# Side-chain changes in a nanobody against an MmcQ/YjbR family protein

The target was an MmcQ/YjbR family DNA-binding protein from Alteromonadaceae.

Target sequence: MNFEHFIQPFITSEELALSTMMGTSCLRFKGEFVSMYFAKEESLIVKLSPNRVNELIENGEGYEFNYTKKRFKEWVLIPLDFEESFGGYVDEAIDYAKLKVD

Starting nanobody, numbered sequentially: QVQLQESGGGLVQAGGSLRLSCAASGTFDLILFMGWYRQAPGKERELVAGIYLDDDIYYADSVKGRFTISRDNAKNTVYLQMNSLKPEDTAVYYCAVRVIQYRGRRIIENYWGQGTQVTVSS

Predicted starting complex, target first:
């Protein structure tokens, strides 16, 4: 999956920008991280509220980002199997980012 | 293989400031964490400050309010601004980076800088 091509339609204002996160392409809203693609795990990462992340994991729609001694409570990995839902999750993550910068 | 380039240490009087930097380069799939540990003579190495990939920040209680960590995502670089330095801050400061690498399987590895001496005179 080509993230830069996928995400381009979501860049609908100057507040949304293609950016980087430690050398990986990502979407940001006013500098706040929204989404990136983790190619080696074939999964979309979206930043959502901790409750929404937990809901998606419990429903079998995503899995936790927990590769450190610390779990990233606001990050969920959505497998490529759910690619048809990626756009909806990016929209949710943009809405979440708007709340964080407010 | 990850290489770390540290800079910014030195000798400073109590109440002074120093800024450390650490740039990561080499081969990795994702950086999970970048931070600073320190080790004074006869003491264990301790985590001083760190930034996780999700922008969550840790500070040791002994440095809260005096030290500020930040990062430049475009340069894979972190900075530690150390203000109001005390003789107790005297130590070798080590940059640390935790990465995911895929070498047949997922591997989580930690990399350490060579260390930079910070000396705070009273």
């Amino acid at each position: 999956m080509n993230f830069e091509h996928f995400i381009q339609p979501f860049i609908t204002s100057e507040e949304l920008a293609l950016s980087t996160m430690m050398g990986t392409s990502c979407l940001r809203f006013k500098g706040e991280f929204v989404s990136m693609y983790f190619a080696k795990e074939e999964s979309l990462i979206v930043k959502l509220s901790p409750n929404r992340v937990n809901e998606l994991i419990e429903n079998g729609e995503g899995y936790e980002f927990n590769y450190t001694k610390k779990r990233f409570k606001e990050w969920v990995l959505i497998p490529l199997d759910f690619e048809e839902s990626f756009g909806g999750y990016v929209d949710e993550a943009i809405d979440y980012a708007k709340l964080k910068v407010d | 293989q990850v290489q770390l380039q540290e800079s910014g240490g030195g000798l400073v009087q109590a109440g002074g400031s120093l800024r450390l930097s650490c740039a990561a380069s080499g081969t990795f799939d994702l950086i999970l964490f970048m931070g600073w540990y320190r080790q004074a003579p006869g003491k264990e190495r301790e985590l001083v400050a760190g930034i996780y990939l999700d922008d969550d920040i840790y500070y040791a209680d002994s440095v809260k309010g005096r030290f500020t960590i930040s990062r430049d995502n475009a340069k894979n670089t972190v900075y530690l601004q150390m203000n109001s330095l005390k003789p107790e801050d005297t130590a070798v400061y080590y940059c640390a980076v935790r990465v995911i690498q895929y070498r047949g399987r997922r591997i989580i590895e930690n990399y350490w800088g060579q260390g930079t001496q910070v000396t705070v005179s009273s």

All structures and outcomes here were computed, and none was checked by experiment.

## Trial 1: Arg98→Met and Tyr102→Leu

This pair of CDR3 changes ranked far worse than the starting design, which served as the reference. Arg98 had rested against the target's Thr68, while Tyr102 had touched its Phe38 and Lys40 and hydrogen-bonded to its Glu41. Both replacements lacked polar groups, but the variant had no reliable binding geometry to show which loss mattered.

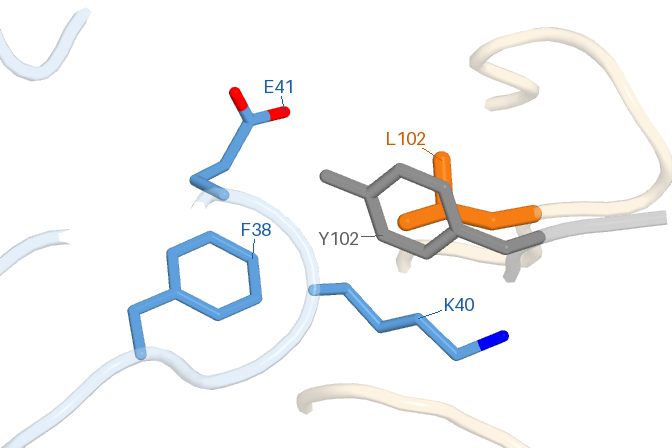
Binder Tyr102→Leu near target Phe38, Lys40 and Glu41, with the old side chain gray, the new one orange and target residues blue. The close-ups each come from a single predicted structure, whose polar contacts are dashed; the text counts only contacts that most of the models share.

## Trial 2: Tyr102→Trp and Arg106→Tyr

These CDR3 changes were predicted to be severely damaging, and the complex could not be modelled dependably. Both original residues had engaged the target's Glu41, Tyr102 by a hydrogen bond and Arg106 by a salt bridge. Tyrosine could not supply arginine's charge, and tryptophan added bulk beside the same carboxylate.

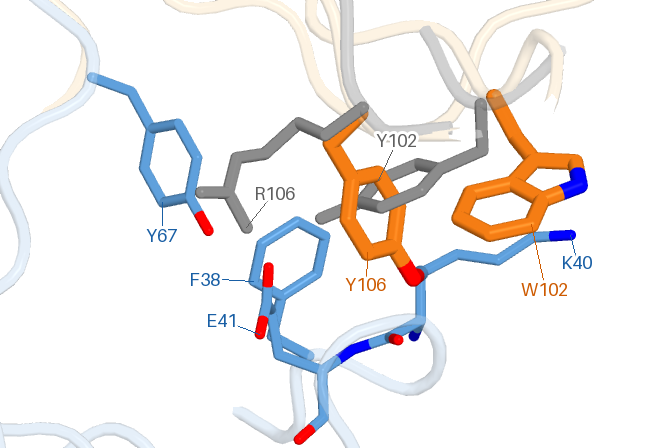
Binder Tyr102→Trp and Arg106→Tyr near target Phe38, Lys40, Glu41 and Tyr67.

## Trial 3: Asp54→Glu, Asp56→Glu and Ile108→Leu

The triple variant was far inferior by the score, with its placement unresolved. Both CDR2 aspartates had formed salt bridges with the target's Lys70, whereas Ile108 in CDR3 had only grazed its Tyr67. Glutamate preserved the charge but added a methylene, suggesting that reach mattered too.

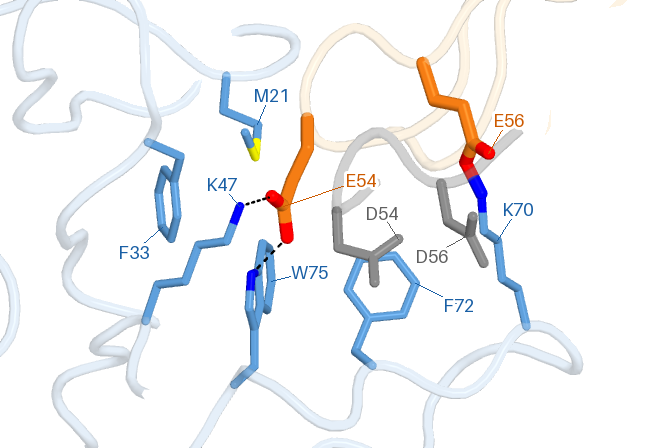
Binder Asp54→Glu and Asp56→Glu near target residues including Lys70, Phe72 and Trp75.

## Trial 4: Leu30→Ile and Tyr102→Phe

With these two changes, the nanobody was predicted to bind much worse. Leu30 in CDR1 had nestled against the target's Phe38 and Phe65, and isoleucine moved its branch closer to the backbone. Phenylalanine lacked the hydroxyl available for bonding to the target's Glu41. No trustworthy model emerged to separate the effects.

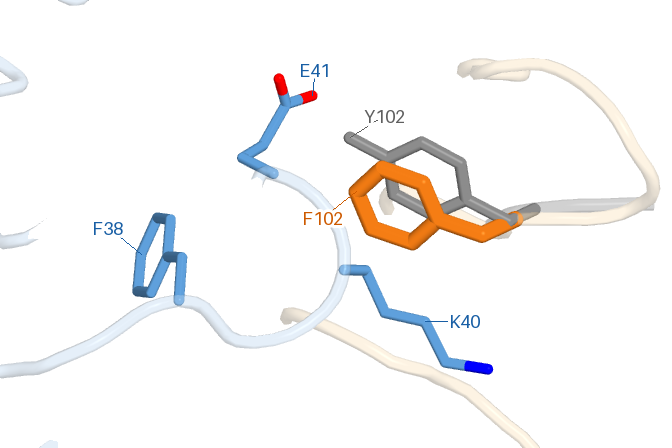
Binder Tyr102→Phe near target Phe38, Lys40 and Glu41.

## Trial 5: Leu30→Ile, Tyr52→Phe and Arg106→Ile

This combination ranked far below the reference and left the orientation uncertain. Besides reshaping position 30, it removed the hydroxyl from CDR2's Tyr52, which had lain against the target's Lys70 and Phe72. It also took away the charge that had paired with the target's Glu41.

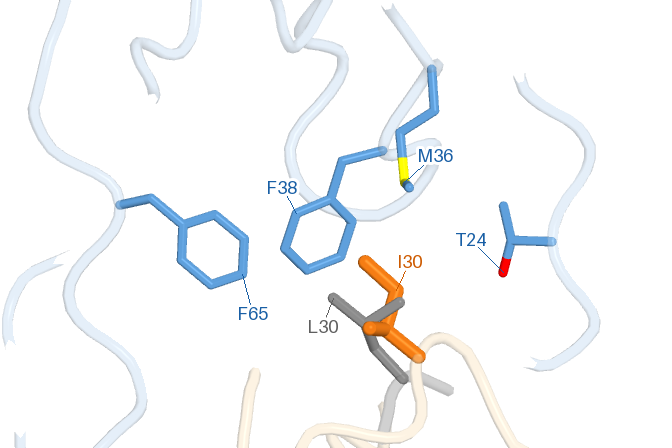
Binder Leu30→Ile near target Thr24, Met36, Phe38 and Phe65.

## Trial 6: Leu53→Met and Asp56→Gly

Together these CDR2 changes were predicted to be very harmful, and no credible complex was obtained. Leu53 had fitted among the target's Met21, Met22, Phe72 and Trp75, a hydrophobic cluster that flexible methionine may have suited less well. Glycine gave up a salt bridge to the target's Lys70 and could have loosened the loop.

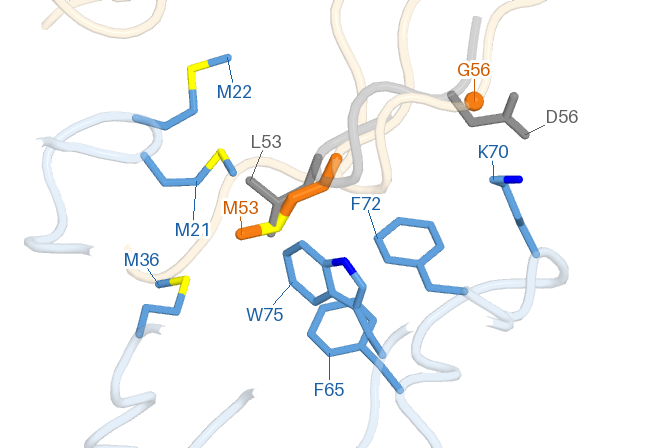
Binder Leu53→Met and Asp56→Gly near target residues including Met21, Met22, Lys70, Phe72 and Trp75.

## Trial 7: Leu30→Val and Tyr102→Ser

By the score, this variant was greatly inferior. Both original residues had touched the target's Phe38, so shortening them may have left that ring poorly covered. The new contacts could not be established.

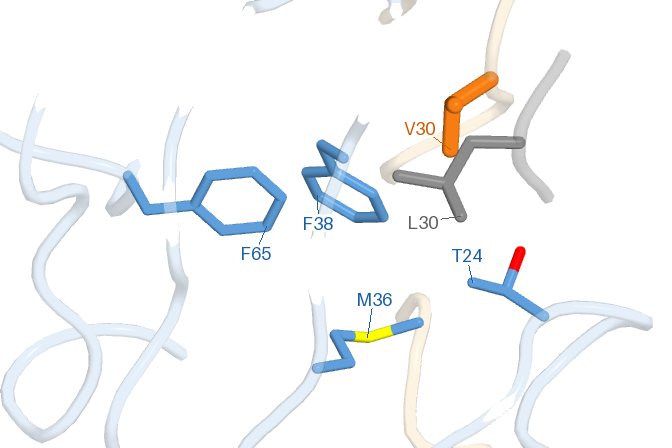
Binder Leu30→Val near target Thr24, Met36, Phe38 and Phe65.

## Trial 8: Phe28→Trp and Ile100→Met

The pair ranked worse than the reference. In CDR1, Trp28 merely brushed the target's Met22, as phenylalanine had. In CDR3, Met100 kept contact with the target's Phe38 but exchanged its Tyr67 for its Phe65. The binder's Leu53 also lost touch with target Met22, so the longer side chain may have shifted the fit.

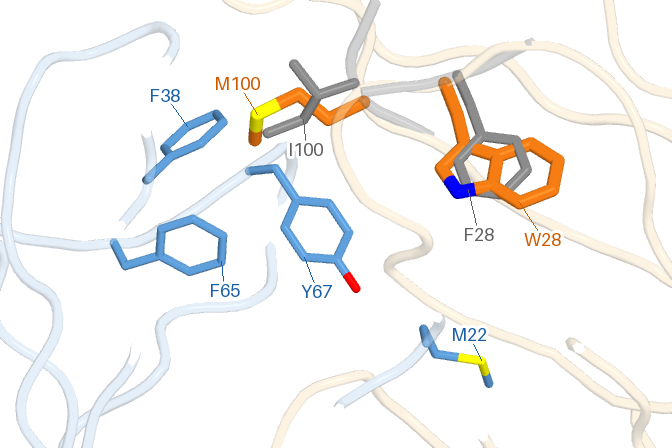
Binder Phe28→Trp and Ile100→Met near target Met22, Phe38, Phe65 and Tyr67.

## Trial 9: Tyr52→Lys and Leu53→Val

Much worse binding was predicted for these neighboring changes, with no well-defined arrangement. Lysine put a positive charge where a ring had met the target's Lys70, inviting repulsion. Valine offered less reach into the hydrophobic cluster around the target's Trp75.

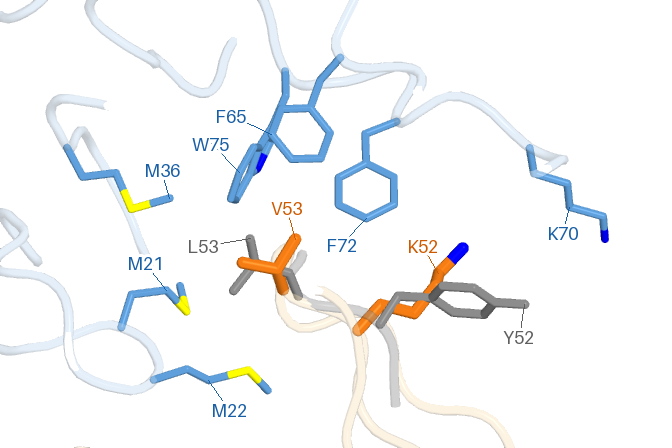
Binder Tyr52→Lys and Leu53→Val near target residues including Met22, Lys70, Phe72 and Trp75.

## Trial 10: Tyr58→Asp and Arg98→Asp

These changes were predicted to be advantageous, and the variant became the reference. Neither aspartate, in CDR2 or CDR3, touched the target consistently. Arg98's contact with the target's Thr68 disappeared, and the binder's Tyr52 now reached that threonine. Added negative charge may have complemented the target's Lys69 and Lys70, although the contacts did not establish this.

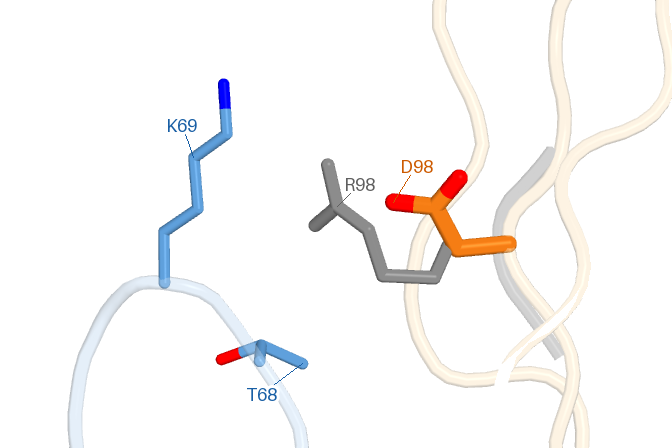
Binder Arg98→Asp near target Thr68 and Lys69.

## Trial 11: Asp29→Ser, Phe33→Tyr and Tyr102→Lys

The three changes proved superior by the score and were carried forward. In CDR1, Asp29's salt bridge to the target's Lys40 gave way to a hydrogen bond from Ser29's backbone to its Thr24, while position 33 stayed out of steady contact. Lys102 only skimmed the target's Lys40, so tyrosine's bond to target Glu41 was dispensable in this setting.

The binder's Leu30 shifted from target Phe65 to Met22, and its Leu32 left target Tyr67. Its Ile31 and framework Asn73 formed backbone-to-backbone hydrogen bonds with that methionine, Asn73 replacing an earlier bond. This reseating may have explained the gain, but no single change could be credited.

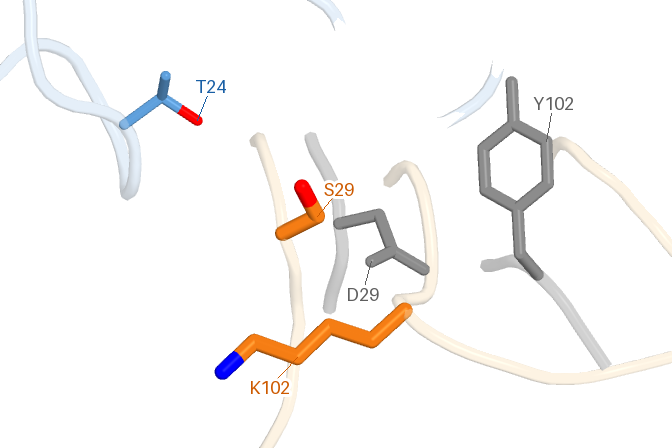
Binder Asp29→Ser and Tyr102→Lys with target Thr24, the earlier binder overlaid on the variant's pose.

## Trial 12: Leu53→Tyr and Arg106→Trp

This variant ranked much worse than the new reference and could not be positioned reliably. Arg106 by now made only glancing contact with the target's Lys40, whereas Leu53 remained within the hydrophobic cluster. Crowding by tyrosine was therefore a plausible, though unisolated, cause.

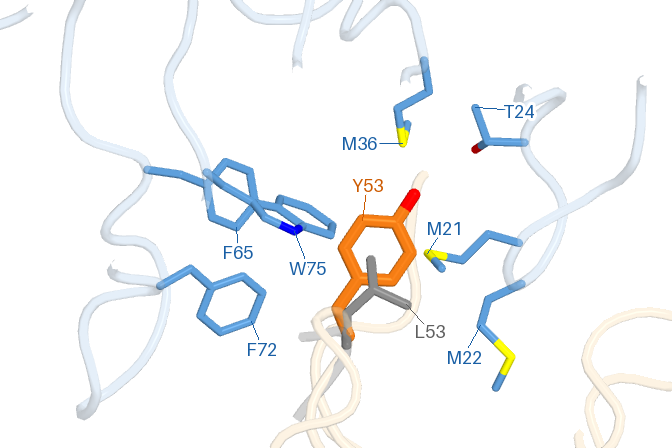
Binder Leu53→Tyr near target residues including Met21, Met22, Phe72 and Trp75.

## Trial 13: Leu32→Ile, Asp58→Gly and Ile107→Leu

The set was predicted to be harmful. Asp58 had by this stage acquired a salt bridge to the target's Lys70, which glycine abolished. In CDR3, Leu107 retained the target's Tyr67 but lost its Lys40. The binder's Ile32 and Ile100 both gained contact with that tyrosine, while its Leu30 left target Met22. The added packing apparently failed to offset the losses.

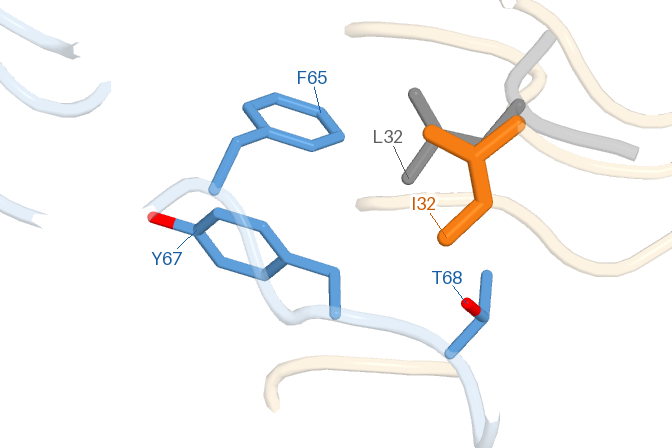
Binder Leu32→Ile near target Phe65, Tyr67 and Thr68.

## Trial 14: Ile100→Val and Arg106→Lys

With these CDR3 changes the nanobody was predicted to bind better, and it became the reference. Valine touched the target's Phe38 and Lys40 just as isoleucine had, and Lys106 remained at the fringe of that lysine. The unchanged contacts did not explain the improvement.

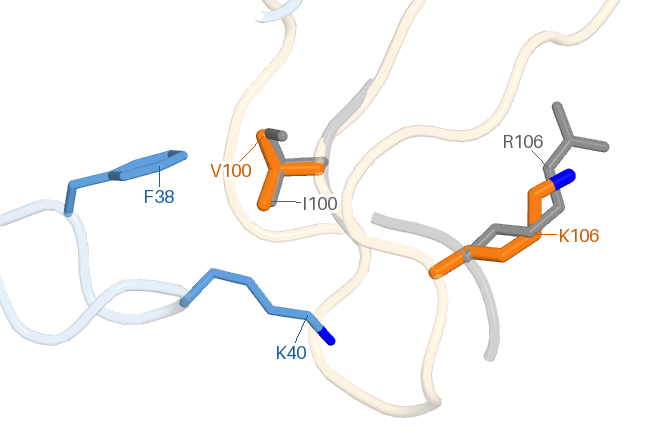
Binder Ile100→Val and Arg106→Lys near target Phe38 and Lys40.

## Trial 15: Leu32→Gly and Val100→Leu

This pair was far inferior by the score. Leu32 had lain against the target's Phe65 and Thr68, but glycine made only faint contact with its Thr68 and Phe72. Leu100 kept the target's Phe38 and left its Lys40 for its Phe65 and Tyr67.

The binder's Leu30 moved from target Met22 to Thr24, and the backbone hydrogen bonds of its Ser29 and Ile31 vanished. New contacts from its Asp54 and Asp56 to target Lys70 did not compensate, suggesting that the seating of CDR1 mattered more.

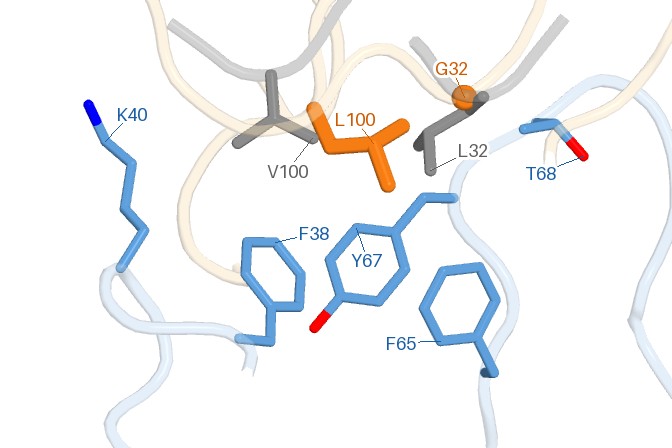
Binder Leu32→Gly and Val100→Leu near target Phe38, Lys40, Phe65, Tyr67 and Thr68.

## Trial 16: Asp54→Phe and Lys102→Asp

The two changes were predicted to be highly damaging, leaving no dependable structure. Asp54 had bordered the target's Phe72 and Trp75, where another ring may not have fitted. Position 102 had made little contact, so the effect of reversing its charge was unclear.

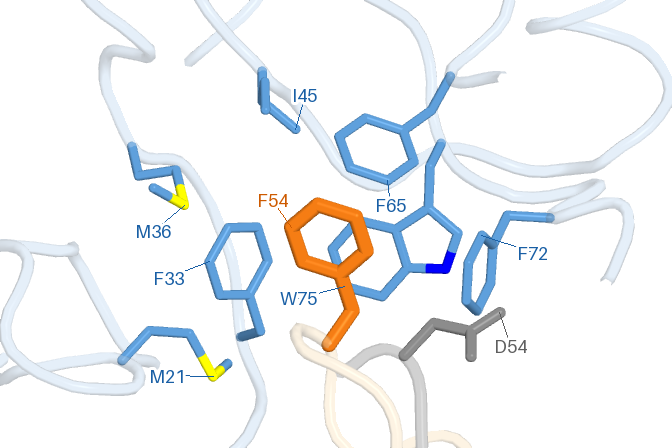
Binder Asp54→Phe near target residues including Met21, Phe65, Phe72 and Trp75.

## Trial 17: Ser29→Asp and Tyr52→Ile

This variant ranked far worse, and its binding mode was indeterminate. Restoring aspartate may have disturbed Ser29's backbone bond to the target's Thr24. Isoleucine lacked the broad ring with which Tyr52 had spanned the target's Thr68, Lys70 and Phe72.

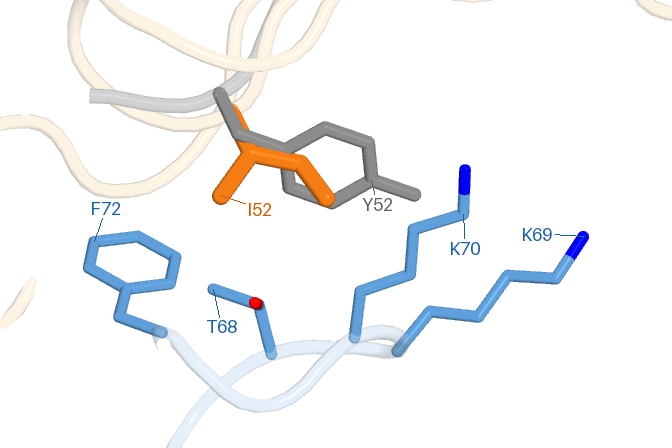
Binder Tyr52→Ile near target Thr68, Lys69, Lys70 and Phe72, the variant overlaid on the reference's pose.

## The final design

The best design came from trial 14 and ranked far better than the start, with a confidently predicted interface. It carried Asp29→Ser, Phe33→Tyr, Tyr58→Asp, Arg98→Asp, Ile100→Val, Tyr102→Lys and Arg106→Lys.

Final sequence: QVQLQESGGGLVQAGGSLRLSCAASGTFSLILYMGWYRQAPGKERELVAGIYLDDDIDYADSVKGRFTISRDNAKNTVYLQMNSLKPEDTAVYYCAVDVVQKRGRKIIENYWGQGTQVTVSS

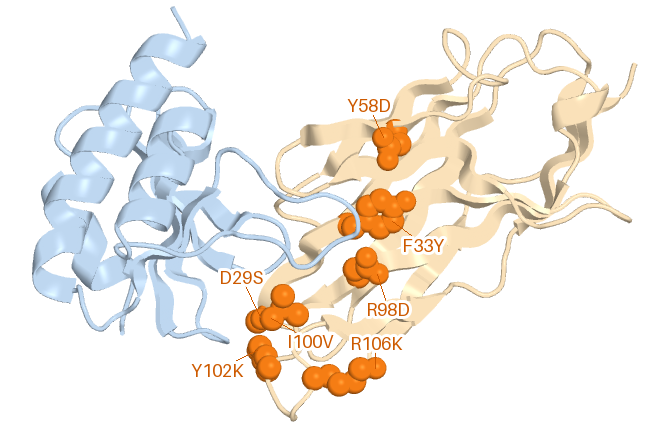
The final complex, with the target pale blue, the binder pale orange and side chains differing from the start as orange spheres.

## What this target wants from a binder

The predictions favored enclosing the target's Met22 with the binder's Leu30, Ile31, Met34 and Leu53, supported by framework Arg71, Asn73 and Asn76. Backbone hydrogen bonds secured this region, from binder Ile31 and Asn73 to target Met22 and from binder Ser29 to target Thr24.

The target's aromatic surface was best served by moderate aliphatic side chains on the binder: leucines at 30, 32 and 53, valine at 100, and isoleucines at 107 and 108 against target Tyr67. Around the target's Lys70, the predictions favored the binder's Tyr52 ring and short acids, with Asp56 and Asp58 forming salt bridges and Asp54 lying beside target Phe72 and Trp75.

They argued against added bulk at binder positions 53 and 54, methionine or leucine at 100, replacement of Tyr52, and glycine in place of contacting side chains. Because every trial combined changes, these preferences remained inferences about individual positions.